# Fitting a nanobody to a Herbaspirillum vesicle formation protein

The surface this nanobody covers is a spread of beta strands edged by loops, with hydrophobic side chains lying among polar and charged ones. It belongs to a vesicle formation protein from an unclassified Herbaspirillum.

Target sequence: MNKLIHQFVRINRLGLLLLAAGLAPAYAQADICADLRAIQAQSGNHFDGWKKDQVEEGARRQFSSSFLLDGASSCVIGGNSTHYSCVWQLASPTELRRAYARMVEQVKACPALSKDLPAILNEQPQERTQGGLRQSMEITGFDFADAEVTVLVGRLEVSGGTPAQSSNQLRFSFARSGAAAR

Starting nanobody: EVQLLESGGGLVQAGDSLRLSCAASGRTRGLDAMGWFRQAPGKEREFVAAIYLSDGRTYYADSVKGRFTISRDNAKNTVYLQMNSLKPEDTAIYYCAAEYPFYGVDIDNPLDYHYWGQGTQVTVSS

Folding the sequences together gives this model.
Amino acid sequence: MNKLIHQFVRINRLGLLLLAAGLAPAYAQADICADLRAIQAQSGNHFDGWKKDQVEEGARRQFSSSFLLDGASSCVIGGNSTHYSCVWQLASPTELRRAYARMVEQVKACPALSKDLPAILNEQPQERTQGGLRQSMEITGFDFADAEVTVLVGRLEVSGGTPAQSSNQLRFSFARSGAAAR
Amino acid sequence: EVQLLESGGGLVQAGDSLRLSCAASGRTRGLDAMGWFRQAPGKEREFVAAIYLSDGRTYYADSVKGRFTISRDNAKNTVYLQMNSLKPEDTAIYYCAAEYPFYGVDIDNPLDYHYWGQGTQVTVSS
């Protein structure tokens, strides 16, 4: 194996062990920029190319998406076909916080979805207790005002209750603001 | 950094009306759910009414249907709760809440809202 393979294999040795078992590397969710461009393109057609079955979700009409971000447990099209959102289930708060930080940096590193750079705002984590459940939520928002698009990356940690519960979710949202509902 | 400011609470008699307002400021672009919850002493925070900003659909708890109306002013990022035919059982602190269009948001679940106002007291005497 030559030097180029060794440099590639260092990252892919971690990924190769996972790929041999059909697993993606834990850190292989890398190129969200191509994904963001695909989402933006499909948003212009109300995500019609990605709509699958309608999903029951209380008061909100949603469709499951045939396009999934890497490692996402589920992606849906909602808000009368103006929103694309995904969720990941993580095993621990530590894994969630790492995945959150990585996705935020990946979105920051993307070229603009429009000719204007987005306004970026990170919020301090908000803590809340309801019904014996402790909830912590942190969000970074990317507002592309010229394109009328907001991208959100969030982490949600829920714990406590009787019986004891734990949930660690990475959340992503792409929303067209000001678009007519479909 | 969404900040929510409620107003319009007070002391009224049974059968009276009140109108609550909730003004959102800060990073309001992209919000999709806004609603009202209430908490009486010793009780869990409960759903009252909510609105989806993307399409204007409204939802109400059974205990307030026909008496309360939620509405919005898109230009001001403000929602209103018109409360008619008030009963002593409506006495509570009323909280405004808001959320972004994340996966799995249930509009009537307080755990799915991450932005809250400080609350406004509504007291309905017999």

All structures and outcomes here come from computational prediction of the interface, with nothing measured. Numbering runs sequentially along each chain, without an antibody scheme. Each trial alters the current lead, the best nanobody so far, in its binding loops (CDRs). Residues are the nanobody's unless identified as the target's.

## CDR3 and the central strands

What happens with Tyr100→Arg, Phe102→Arg and Tyr103→Ile? The first two rings rest on target Ile139 and Leu152, and the third covers target Val76 and Val87. Predicted affinity falls sharply. No reliable binding arrangement emerges, plausibly because two positive charges now face a hydrophobic patch beside target Arg171.

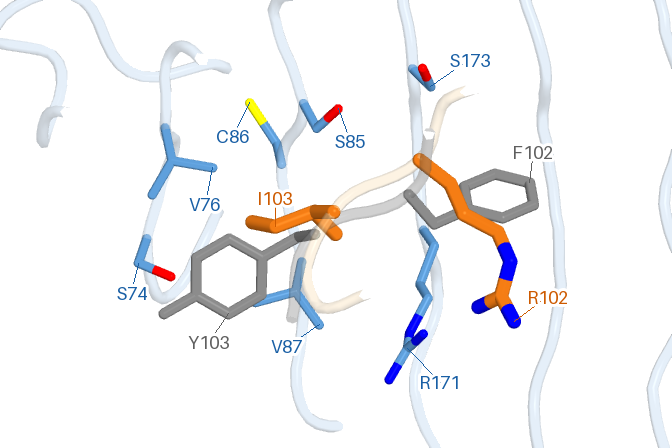
Tyr103→Ile and Phe102→Arg, with old side chains gray, new ones orange, and target residues including Val76, Val87 and Arg171 blue. Only one of the repeated predictions is pictured each time, with dashes for its possible hydrogen bonds; the discussion ignores those that don't recur across predictions.

How do Arg27→Asn, Tyr59→Gly and Tyr103→Phe fare? Arg27 forms a salt bridge with target Glu123, Tyr59 touches target Ala59, and Tyr103 has a backbone hydrogen bond to target Ser85. The calculation disfavors the set. All three contacts vanish and the nanobody shifts, though Phe103 still meets target Val76 and Val87. Any of these losses could contribute.

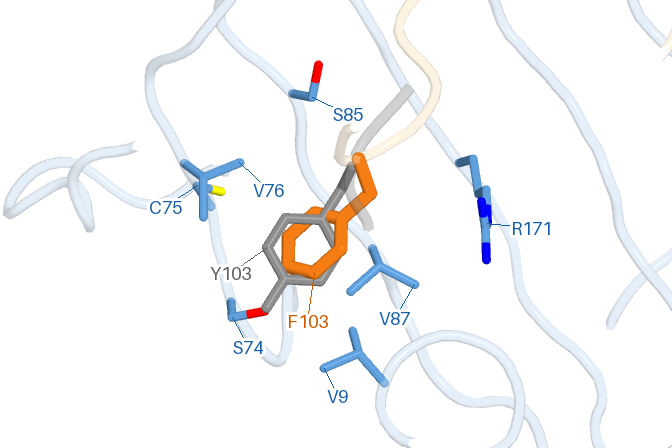
Tyr103→Phe beside target Val76, Ser85 and Val87.

What about Phe102→Trp, Tyr103→Pro and Val105→Tyr? Phe102 lies among target Ile139, Leu152 and Arg171, Tyr103 covers the target's two valines, and Val105 only grazes target Arg171. Predicted affinity rises, making this the current lead. Trp102 keeps most of the old ring's neighbors, Pro103 fits against target Val76 and Ser85 through Val87, and Tyr105 makes a backbone hydrogen bond to target Arg60. A broader ring and a stiffer loop may help, but the credit cannot be divided.

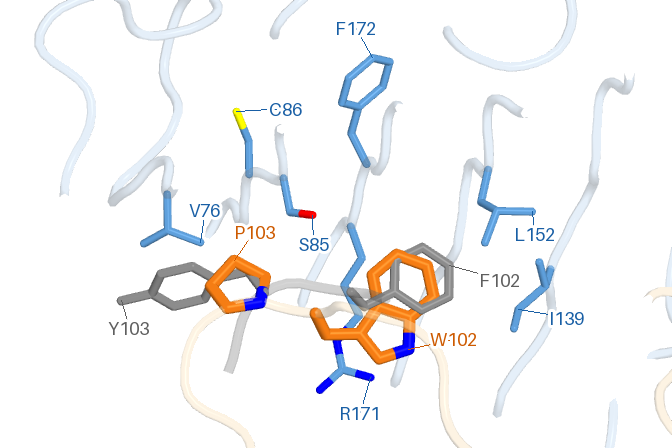
Phe102→Trp and Tyr103→Pro among target Val76, Ser85, Leu152 and Arg171.

Where do Arg27→Gln, Trp102→Tyr and Leu111→Thr take this design? Arg27 pairs with target Glu123, Trp102 covers the central patch, and Leu111 touches target Gln130. The modelled interaction gets weaker. Thr111 gains a backbone hydrogen bond to target Arg128, but the salt bridge disappears and Tyr102 no longer lies against target Ile139 or Leu152. Those losses probably outweigh the gain.

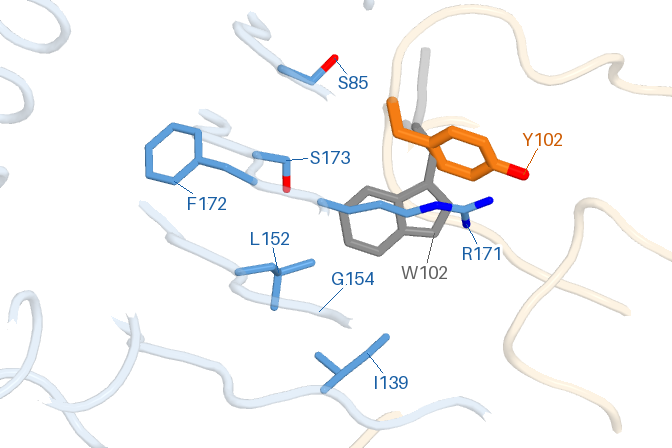
Trp102→Tyr near target Ile139, Leu152 and Arg171.

## Around the rim

Does Arg29→Lys matter, given that the arginine only brushes target Asp143, Ala145 and Thr150? Predicted affinity is about the same, so the current lead stays. Lys29 forms a salt bridge with target Asp143, perhaps too exposed to water to add much.

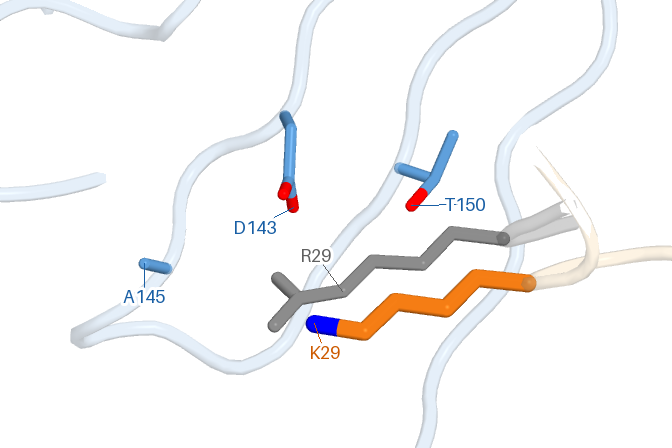
Arg29→Lys beside target Asp143, Ala145 and Thr150.

What follows from Ser54→Thr, Leu111→Phe and Tyr115→Asp? The original residues contact target Gly79, Gln130 and Glu123, respectively. The calculation shows no real preference, and the set is dropped. Phe111 spreads onto target Leu133 and Gln135, while Thr54 loses a hydrogen bond and Asp115 brings negative charge near target Glu123. Gains and costs may cancel.

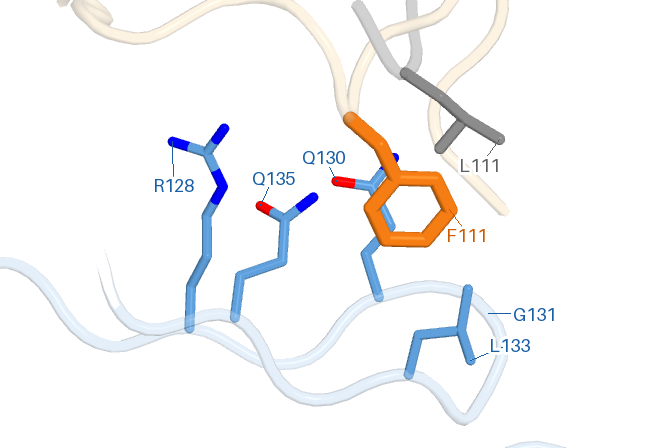
Leu111→Phe near target Gln130, Leu133 and Gln135.

How does the interface respond to Tyr52→His? The tyrosine hydrogen-bonds to the backbone of target Ala59 and Arg60. Modelled binding hardly changes, and Tyr52 is retained. His52 finds no lasting partner, but new contacts elsewhere, including Arg29 with target Thr150, may compensate.

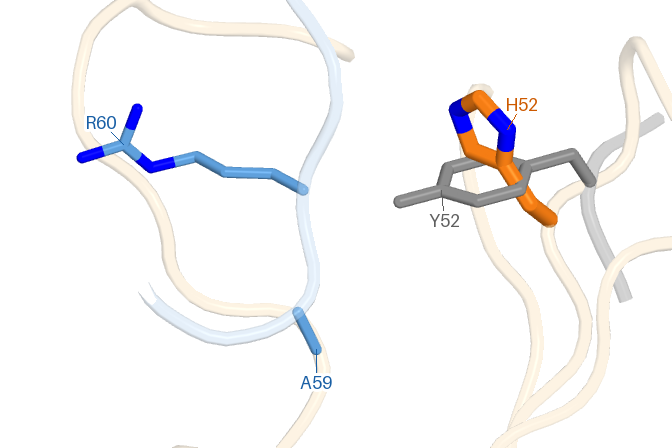
Tyr52→His beside target Ala59 and Arg60.

And Ser54→Arg, where the small serine hydrogen-bonds to the backbone of target Gly79? This is predicted to impair binding. Arg54 reaches the backbone of target Ala179 instead, and Arg27 loses its salt bridge with target Glu123. Accommodating the long side chain may disturb the wider fit.

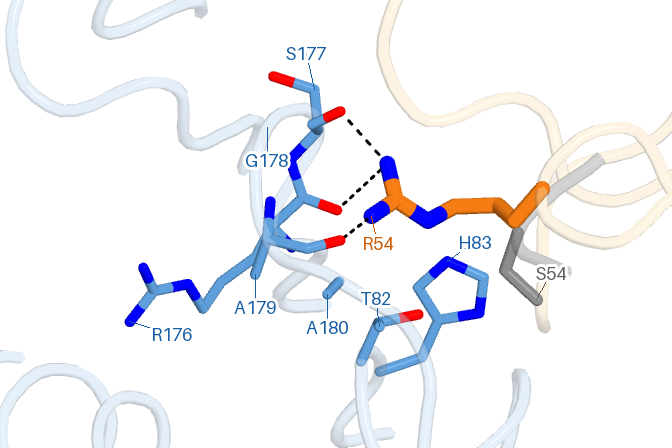
Ser54→Arg near target His83, Ser177 and Ala179.

What do Arg27→Val, Arg29→Trp and Gly104→Gln do together? Arg27 contacts target Leu121 and Glu123, Arg29 is loosely engaged, and Gly104 makes a backbone hydrogen bond to target Arg60. They are expected to reduce affinity. Trp29 settles against target Gly141 and Thr150, but Val27 disengages and Gln104 loses the hydrogen bond. The added packing apparently cannot replace those contacts.

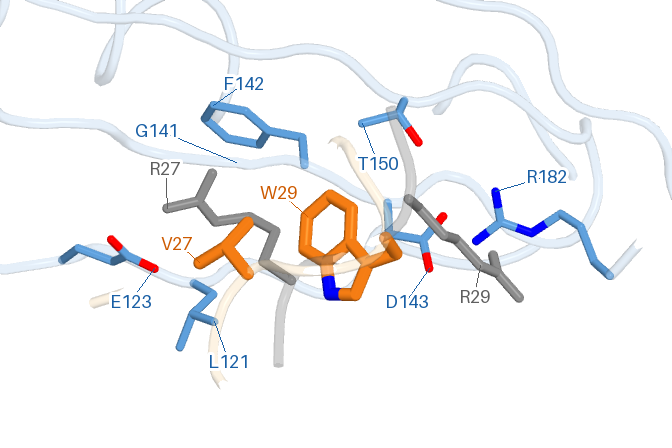
Arg29→Trp and Arg27→Val near target Leu121, Glu123, Gly141 and Thr150.

## Along CDR3

What is the effect of His114→Asp? The histidine leans on target Met137 and has a backbone hydrogen bond to target Arg128. The modelled interaction gets stronger, and Asp114 joins the current lead. It preserves the backbone bond and adds a salt bridge to target Arg171, so charge pairing is the likely benefit.

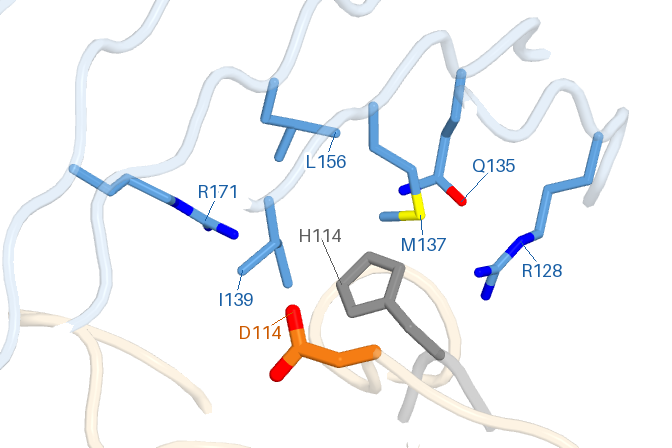
His114→Asp among target Arg128, Met137 and Arg171.

What comes of Pro103→Gly, which removes the ring lying against target Val76 and Ser85 through Val87? Predicted affinity holds roughly steady, and proline stays. Glycine makes only glancing contact, but Asp32 and Glu99 gain salt bridges to target Arg60, possibly offsetting the lost packing.

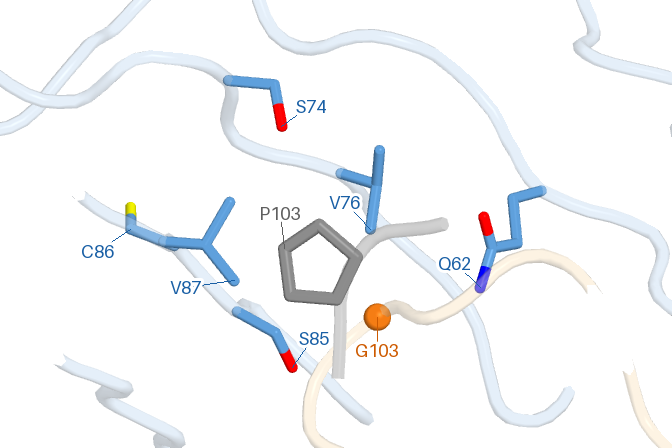
Pro103→Gly beside target Val76, Ser85 and Val87.

How about trading three rings, with Tyr100→Ile, Tyr105→Ser and Tyr115→Gly? On the target, the first touches Ile139 and Leu152, the second Arg60 and Gln62, and the third Glu123. The calculation rates this about level with the current lead, which stands. Gly115 loses contact, but Ile100 still meets target Leu152 and Ser105 keeps the backbone bond to target Arg60. New polar contacts elsewhere may cover the difference.

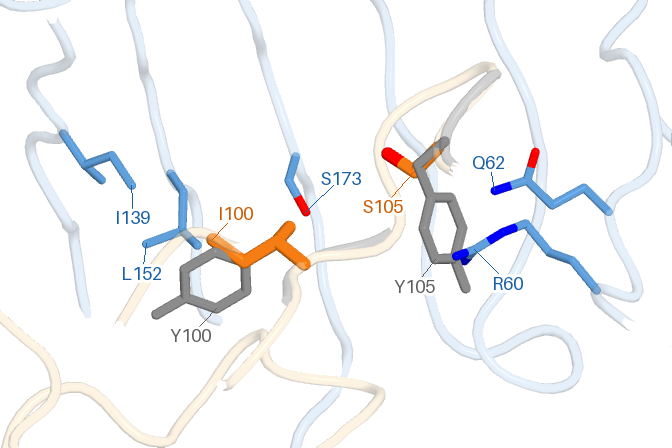
Tyr105→Ser and Tyr100→Ile near target Arg60, Gln62, Ile139 and Leu152.

## The CDR2 and CDR1 flanks

What does reversing a charge with Arg57→Asp do? The arginine lies against target Arg61, another positive residue. The substitution is favored by the calculation and enters the current lead. Asp57 forms a salt bridge with that same arginine, probably turning repulsion into attraction.

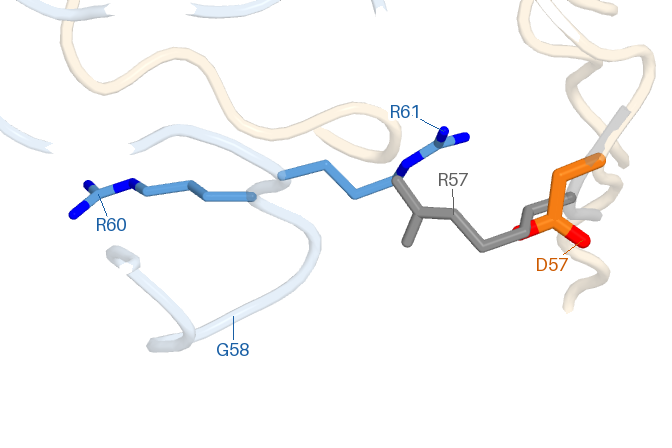
Arg57→Asp beside target Gly58, Arg60 and Arg61.

Does Arg29→Lys behave differently in this background? The arginine still only skims the target around Asp143 and Thr150. Predicted binding is again essentially unchanged, and arginine remains. This time lysine also makes only faint contact, suggesting that the position contributes little.

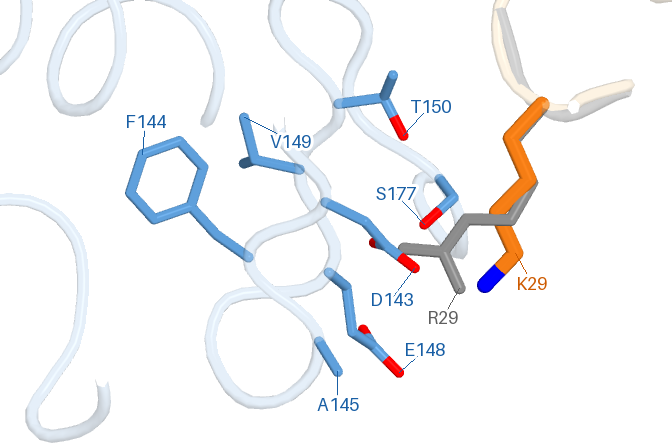
Arg29→Lys near target Asp143, Thr150 and Ser177.

## Across the face of the sheet

What results from Asp55→Ser, Leu111→Tyr and Asp114→Val? The aspartates pair with target Arg61 and Arg171, respectively, while Leu111 contacts target Gln130 and Gln135. The modelled interaction gets much weaker. Ser55 touches target Asn80 and Val114 target Met137, but Tyr111 scarcely engages. Removing two salt bridges is a likely cause, though the tyrosine may share responsibility.

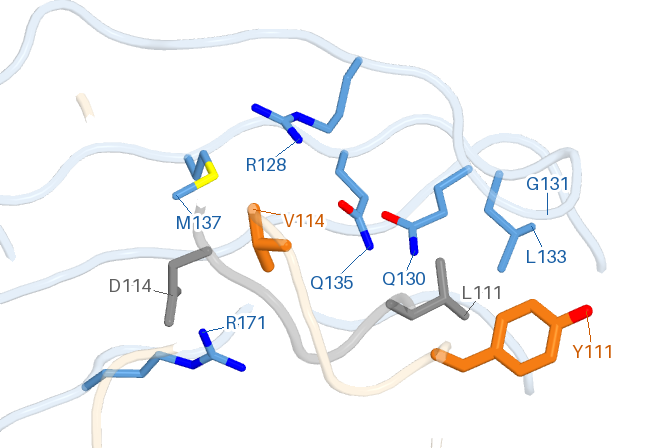
Asp114→Val and Leu111→Tyr near target Gln130, Met137 and Arg171.

How do Gly30→Tyr, Trp102→Phe and Pro103→Gly combine? Gly30 sits lightly by target His83 and Ala175, while the other two cover the central strands. The calculation strongly disfavors them. Tyr30 lodges against target Leu121, Asp143 and Leu152, Phe102 stays on the central patch, and Gly103 loses packing. The nanobody shifts and Arg27 parts from target Glu123. Since glycine at 103 was tolerated earlier, the bulky Tyr30 is a suspect, although it is not tested alone.

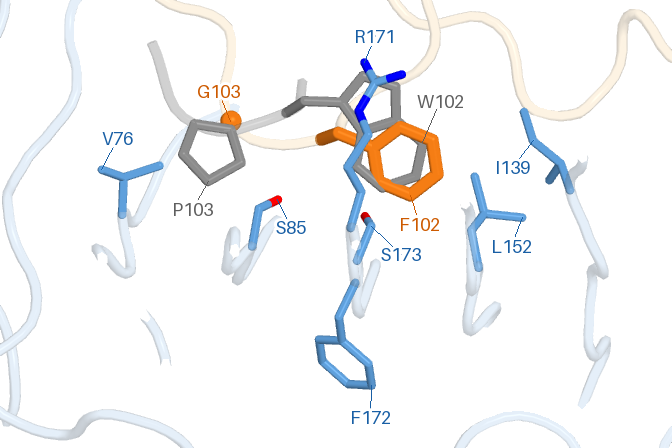
Trp102→Phe and Pro103→Gly among target Val76, Ser85, Leu152 and Arg171.

What of Arg29→Tyr, Tyr100→Lys and Leu111→Ile? Arg29 is peripheral, Tyr100 covers target Ile139 and Leu152, and Leu111 rests on target Gln130. Predicted affinity falls steeply. Tyr29 meets target Asp143 and Thr150, and Ile111 target Gln135, but Lys100 loses target Ile139 and the Arg27 salt bridge breaks. A positive charge against the hydrophobic patch may be costly, as suspected in the first trial.

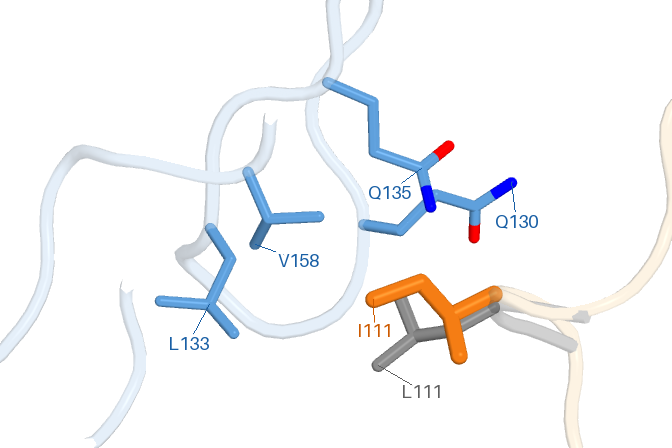
Leu111→Ile beside target Gln130, Leu133 and Gln135.

What happens with Asp114→Arg, replacing the residue that contacts target Arg128 and Arg171? It is expected to reduce affinity greatly. Arg114 pairs with target Glu123 and lies along target Gln126, Met137 and Ile139, but the bridge to target Arg171 is gone and Glu1 loses its backbone bond to target Glu123. The original charge pair seems to be worth more than these new contacts.

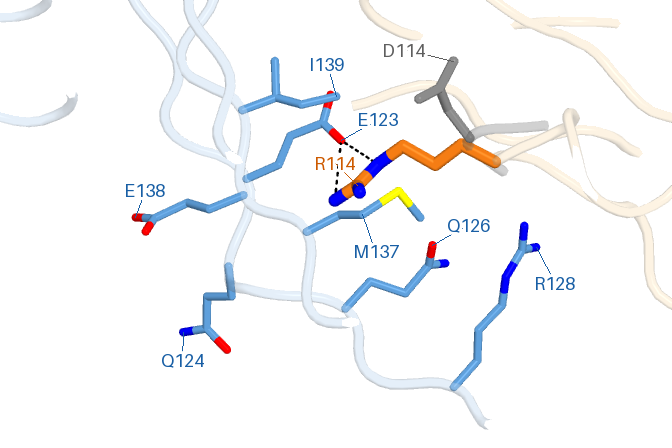
Asp114→Arg near target Glu123, Gln126, Met137 and Ile139.

## What this surface asks of a binder

The best design carries Arg57→Asp, Phe102→Trp, Tyr103→Pro, Val105→Tyr and His114→Asp. Its interface is confidently modelled, and the calculation strongly favors it over the start.

Final nanobody: EVQLLESGGGLVQAGDSLRLSCAASGRTRGLDAMGWFRQAPGKEREFVAAIYLSDGDTYYADSVKGRFTISRDNAKNTVYLQMNSLKPEDTAIYYCAAEYPWPGYDIDNPLDYDYWGQGTQVTVSS

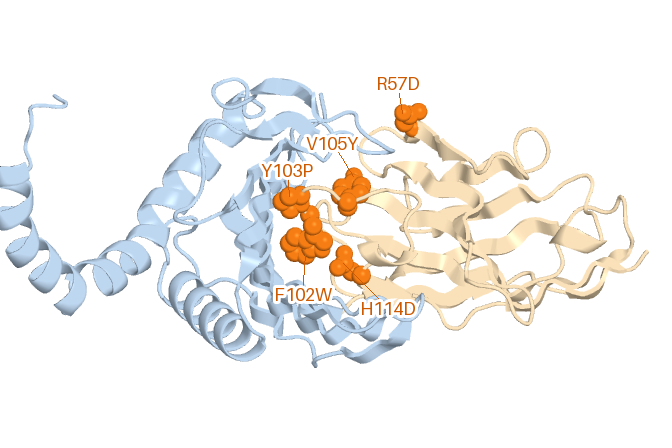
The whole final complex, with the target pale blue, the binder pale orange, and side chains that differ from the start as orange spheres.

The predictions favor an uncharged, largely hydrophobic CDR3 center. Tyr100 and Trp102 cover the area around target Leu152, while Pro103 meets target Val76 and Val87. Trp102, Pro103 and Tyr105 are supported only as a group, and smaller residues at 100, 103 and 105 can be tolerated.

The clearest single gains come from acidic side chains facing target arginines: Asp57 opposite target Arg61, and Asp114 opposite target Arg171. The predictions also favor keeping Arg27 paired with target Glu123. Designs that lose this bridge consistently fare worse, although position 27 is never changed alone.

The calculations argue against positive charge at 114, arginine at 54 and, less directly, positive charge at 100 or 102. Extra contacts at 29 or 111 bring no predicted gain in the combinations tried, so covering the central patch and matching the surrounding charges come first.